Researcher: The target is peptide alpha-N-acetyltransferase from Algoriphagus yeomjeoni.

Target sequence: MAGMVTCSVEHEVGKIGLIAVAEKYQGQGWGKKLVKAAEYKCYQAGAKEMLIPTQETNLPACKLYQSLGYTSAQRGHVYHWWKS

Starting minibinder: GPEPEAAPPRPRRRRVLVERGPDGSITIIVVDDEGEEEDEEESRRELLRFFRRQIDRLARRTRDPETARTLYSFLDAFARAGLSSPNEVIFFLN

Modeller: All structures here are computed, so every effect on binding is a prediction, not a measurement.

Researcher: What do P86→T, N87→V, F91→L and N94→M do to the starting binder?

Modeller: Predicted binding is reduced, and the variant has no reliable placement. In the parent, N87 forms a backbone hydrogen bond with target C7, F91 rests against target M1 and M4, and the other two are peripheral. No single substitution can be blamed.

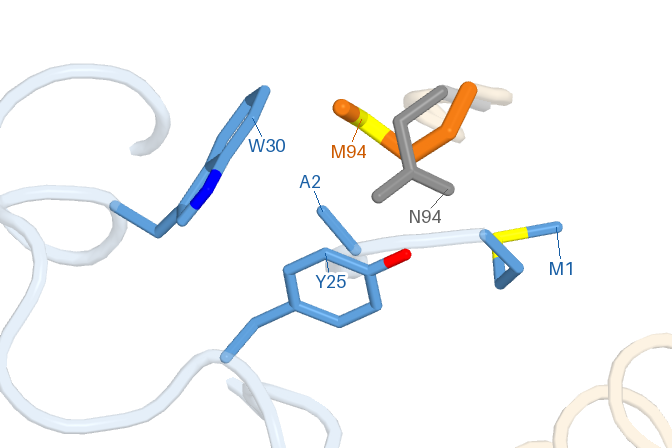
Binder N94→M near target M1, A2, Y25 and W30, with the old side chain gray, the new one orange and target residues blue. Each close-up shows one of several predicted models, with close polar atoms joined by dashes; a bond that most other predictions lack is treated as absent in the text.

Researcher: And E19→W, L71→V, N87→A and I90→F?

Modeller: The predicted effect is strongly negative, with no dependable binding arrangement. Tryptophan cannot keep E19's salt bridge to target K41, and phenylalanine may crowd the space I90 occupies against target V5, A37 and K41.

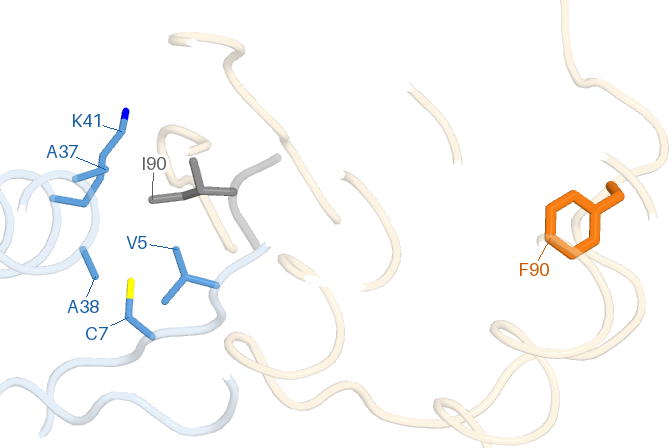
I90→F overlaid on the parent's pose, near target V5, A37 and K41.

Researcher: What about L75→Y, S84→Q, V89→I and F91→T?

Modeller: Predicted binding is improved, and this becomes the parent. The binder's last strand slides one residue along the target's. I89 now pairs its backbone with target C7 and meets target K41, where V89 lay against target T6. T91 pairs with target V5, where F91 covered target M1 and M4. Both new side chains are beta-branched, which suits strands. Q84 hydrogen-bonds to target K15, while Y75 has no lasting contact. The shift may explain the gain, but no substitution is isolated.

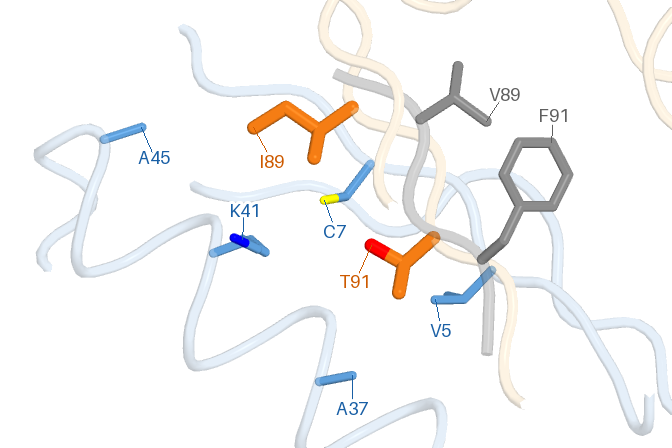
V89→I and F91→T near target V5, C7 and K41, with the old binder overlaid on the new pose.

Researcher: How do T27→I, E66→D, L71→M and L93→F fare?

Modeller: This is expected to be a much weaker binder, and its position is uncertain. The parent's L93 nestles against target helix residues W30, K33 and L34, where a rigid ring may fit poorly. The contacts of T27 with target K41 and L71 with target M1 could also suffer.

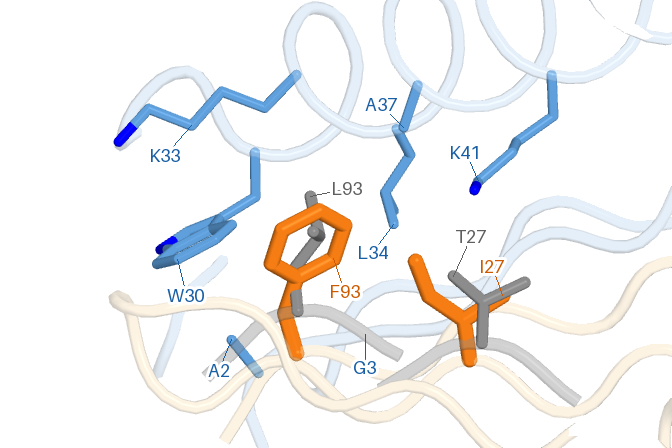
L93→F and T27→I near target W30, K33, L34 and K41.

Researcher: What happens with D33→E, D39→S and T62→S?

Modeller: The combination is computed to be favorable and is carried forward as the parent. None of these binder positions keeps in touch with the target before or after, so the contacts do not explain the gain.

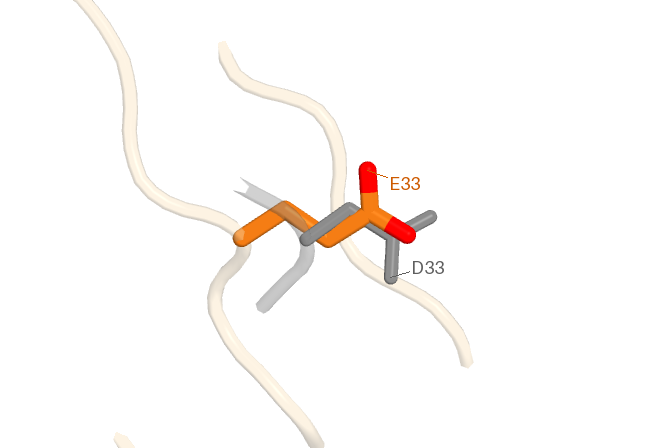
Binder D33→E, with no target residue close enough to show.

Researcher: And T67→I, A77→Q, L93→I and N94→D?

Modeller: They are predicted to be very harmful, leaving no trustworthy pose. Only L93 is substantially engaged in the parent, bonding through its backbone to target A2 and G3 and filling the patch around target W30. Isoleucine branches earlier and may fit that patch less well.

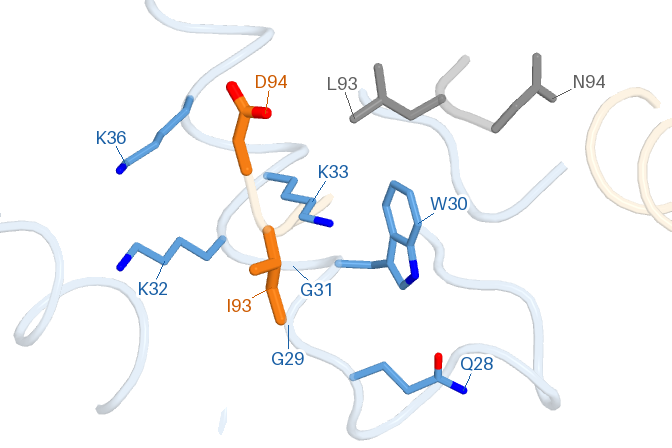
L93→I and N94→D overlaid on the parent's pose, near target W30, K32 and K33.

Researcher: What of F78→Y, Q84→R, I89→V and L93→N?

Modeller: Predicted binding is sharply reduced, without a credible complex. Asparagine puts a polar amide where leucine meets the largely nonpolar patch at target W30, L34 and A37, a plausible cost. F78, against target T6, also gains a hydroxyl that may be hard to accommodate.

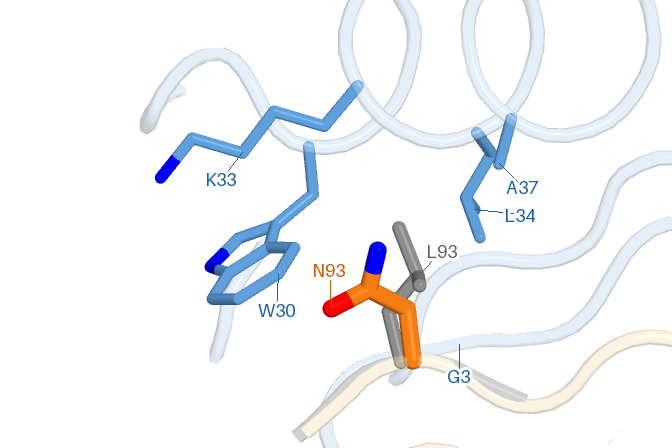
L93→N near target W30, K33, L34 and A37.

Researcher: Suppose the substitutions are Y75→L, Q84→S, I89→V and T91→F.

Modeller: This is computed to be highly unfavorable. Restoring these starting residues slides the strand back: E88 replaces I89 as the backbone partner of target C7, V89 returns to target T6, and F91 covers target M1 and M4 instead of pairing with target V5. That suggests the shifted alignment matters.

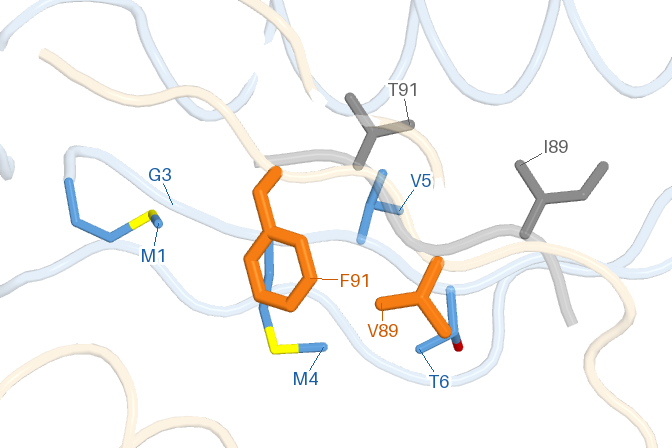
I89→V and T91→F near target M1, M4, V5 and T6, with the old binder overlaid on the new pose.

Researcher: How about I29→L, E88→D and I89→A?

Modeller: The variant is expected to be a far weaker binder, with its placement unresolved. I29 and E88 have little to do with the target in the parent. I89 lies against target C7 and K41, so alanine's smaller surface and lower strand preference are likely contributors.

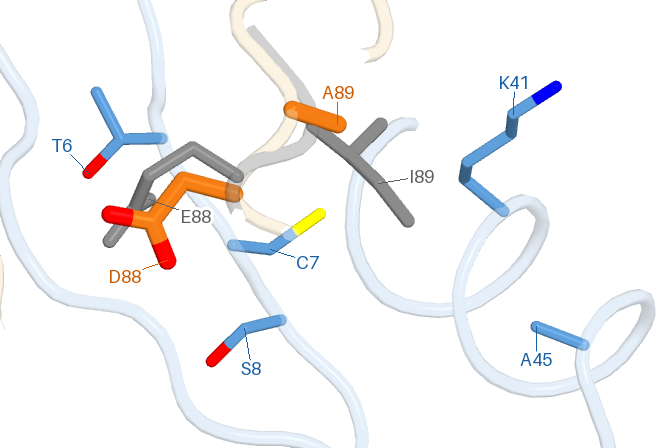
I89→A and E88→D near target C7, S8 and K41.

Researcher: And P86→F, T91→F and F92→I?

Modeller: The predicted effect is markedly negative. F86 reaches target T6, but I89 loses target C7 and K41. F91 trades the pairing with target V5 for contact with target M1 and M4, previously F92's partners, while I92 turns toward target W30. The strand again resembles its starting alignment, perhaps because phenylalanine at 91 prefers the methionines.

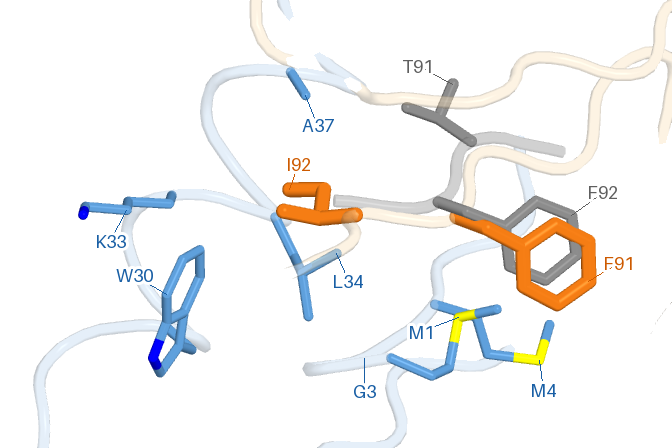
F92→I and T91→F near target M1, M4, W30 and L34.

Researcher: What comes of E88→K, I90→V and L93→V?

Modeller: Predicted binding is greatly reduced, although much of the interface survives. K88 gains a backbone bond to target C7, and V90 still meets target M4 and T6. V93 keeps its backbone pairing but no longer reaches target K33 or A37, so poorer filling there may contribute.

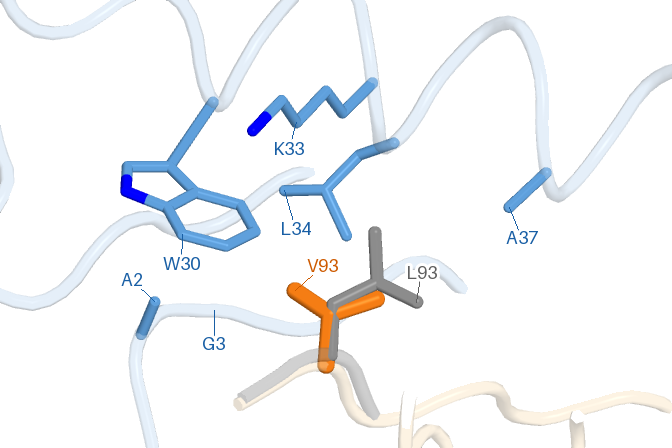
L93→V near target W30, K33, L34 and A37.

Researcher: And T70→L, S85→L and T91→F?

Modeller: The set is predicted to be severely harmful and yields no convincing pose. In the parent, T70 contacts target M1, S85 grazes target S8, and T91 pairs with target V5. Phenylalanine at 91 is again a suspect, though it never comes alone.

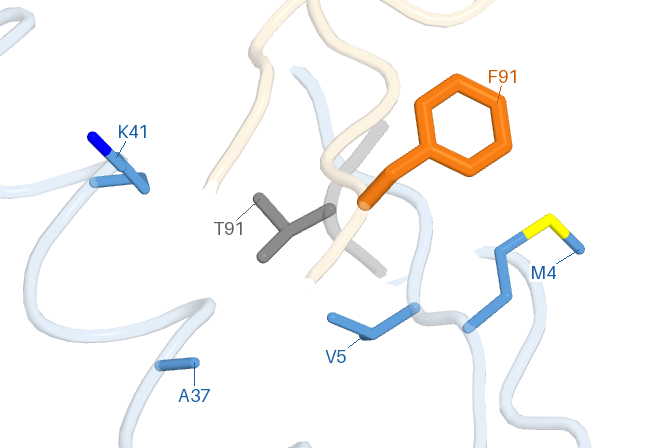
T91→F overlaid on the parent's pose, near target V5, A37 and K41.

Researcher: What do A77→S, E88→M and I89→V give?

Modeller: Predicted binding is essentially unchanged, and the parent stays. S77 only brushes target L18, as alanine does, and the previously marginal position 88 now leans on target T6. V89 preserves isoleucine's backbone bond to target C7 and its contact with target K41. Valine thus seems tolerable here while T91 remains.

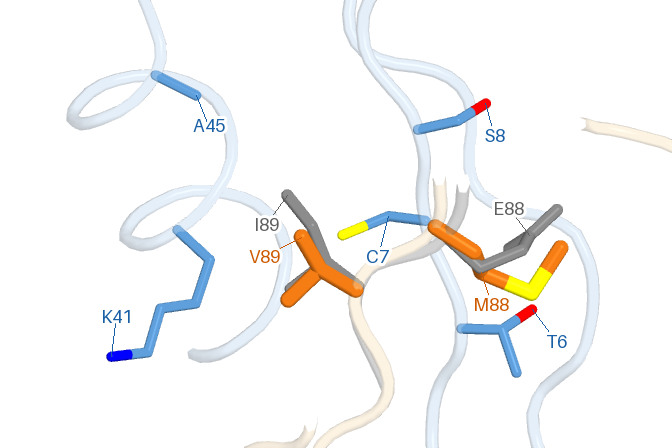
I89→V and E88→M near target T6, C7 and K41.

Researcher: How do E19→D, A77→P and I90→A turn out?

Modeller: They are computed to be very unfavorable, and the binder cannot be placed with confidence. Aspartate may be too short for E19's salt bridge with target K41, proline tends to break helices like the one holding A77, and alanine offers little of I90's surface against target M4 and T6.

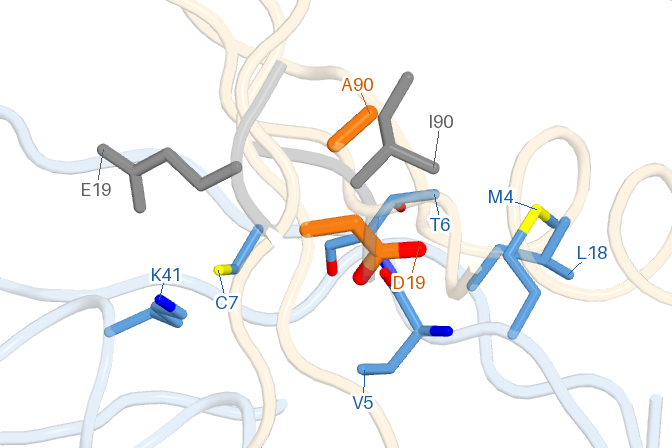
I90→A and E19→D overlaid on the parent's pose, near target M4, T6 and K41.

Researcher: What about E66→D, F74→L, S85→F and N94→P?

Modeller: A much weaker binder is expected, with no well-defined pose. The parent's F74 ring spans target M1, G3, M4, A20 and A22, which leucine probably covers less fully. Shortening E66 may also strain its salt bridge with target K24.

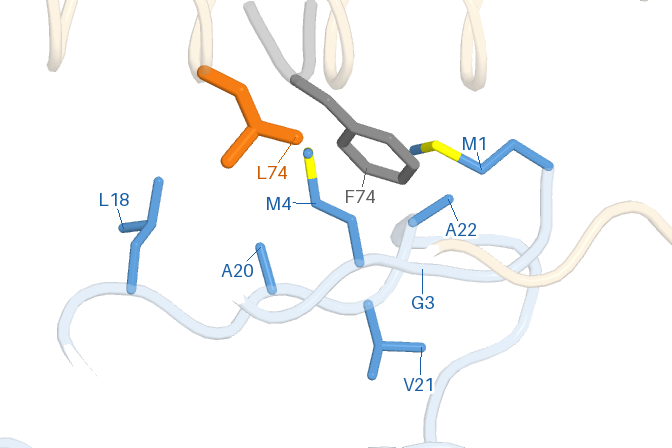
F74→L near target M1, G3, M4, A20 and A22.

Researcher: And F74→Y, E88→T and F92→L?

Modeller: The predicted effect is heavily negative. Y74 adds hydrogen bonds to the backbone of target M1, A2 and G3 but loses target A22, and binder T70 loses target M1. L92 retains target M1 and M4, and T88 stays marginal. The new bonds may not repay burying a hydroxyl, though the contacts leave the cause unclear.

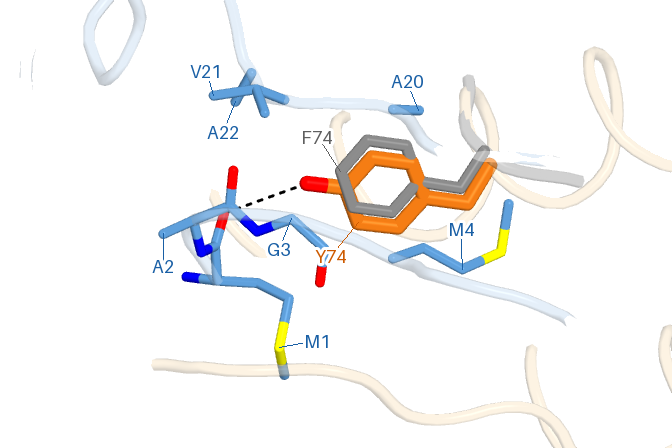
F74→Y near target M1, A2, G3 and A22.

Researcher: Which design is best overall?

Modeller: It carries D33→E, D39→S, T62→S, L75→Y, S84→Q, V89→I and F91→T. It is expected to be a much stronger binder than the start, with a confidently modelled interface.

Final sequence: GPEPEAAPPRPRRRRVLVERGPDGSITIIVVDEEGEEESEEESRRELLRFFRRQIDRLARRSRDPETARTLYSFYDAFARAGLQSPNEIITFLN

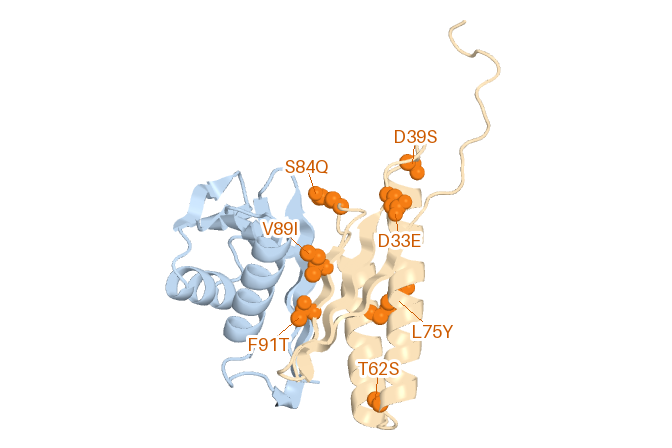
The final complex, with the target pale blue, the binder pale orange and side chains that differ from the start as orange spheres.

Researcher: What does this target want from a binder?

Modeller: The predictions favor a strand pairing binder positions 89, 91 and 93 with target C7, V5 and A2/G3, respectively. They favor isoleucine or valine at 89, threonine at 91, and leucine at 93 against the helix bearing target W30. Hydrophobic I90 and F92, with helical F74 and F78, cover the target strand's other face around M1, M4 and T6. Glutamates at binder 19 and 66 reach target K41 and K24.

The predictions disfavor phenylalanine at 91, alanine at 89 or 90, replacing L93 or F74, and shortening those glutamates. Because substitutions always come in groups, each individual preference remains an inference.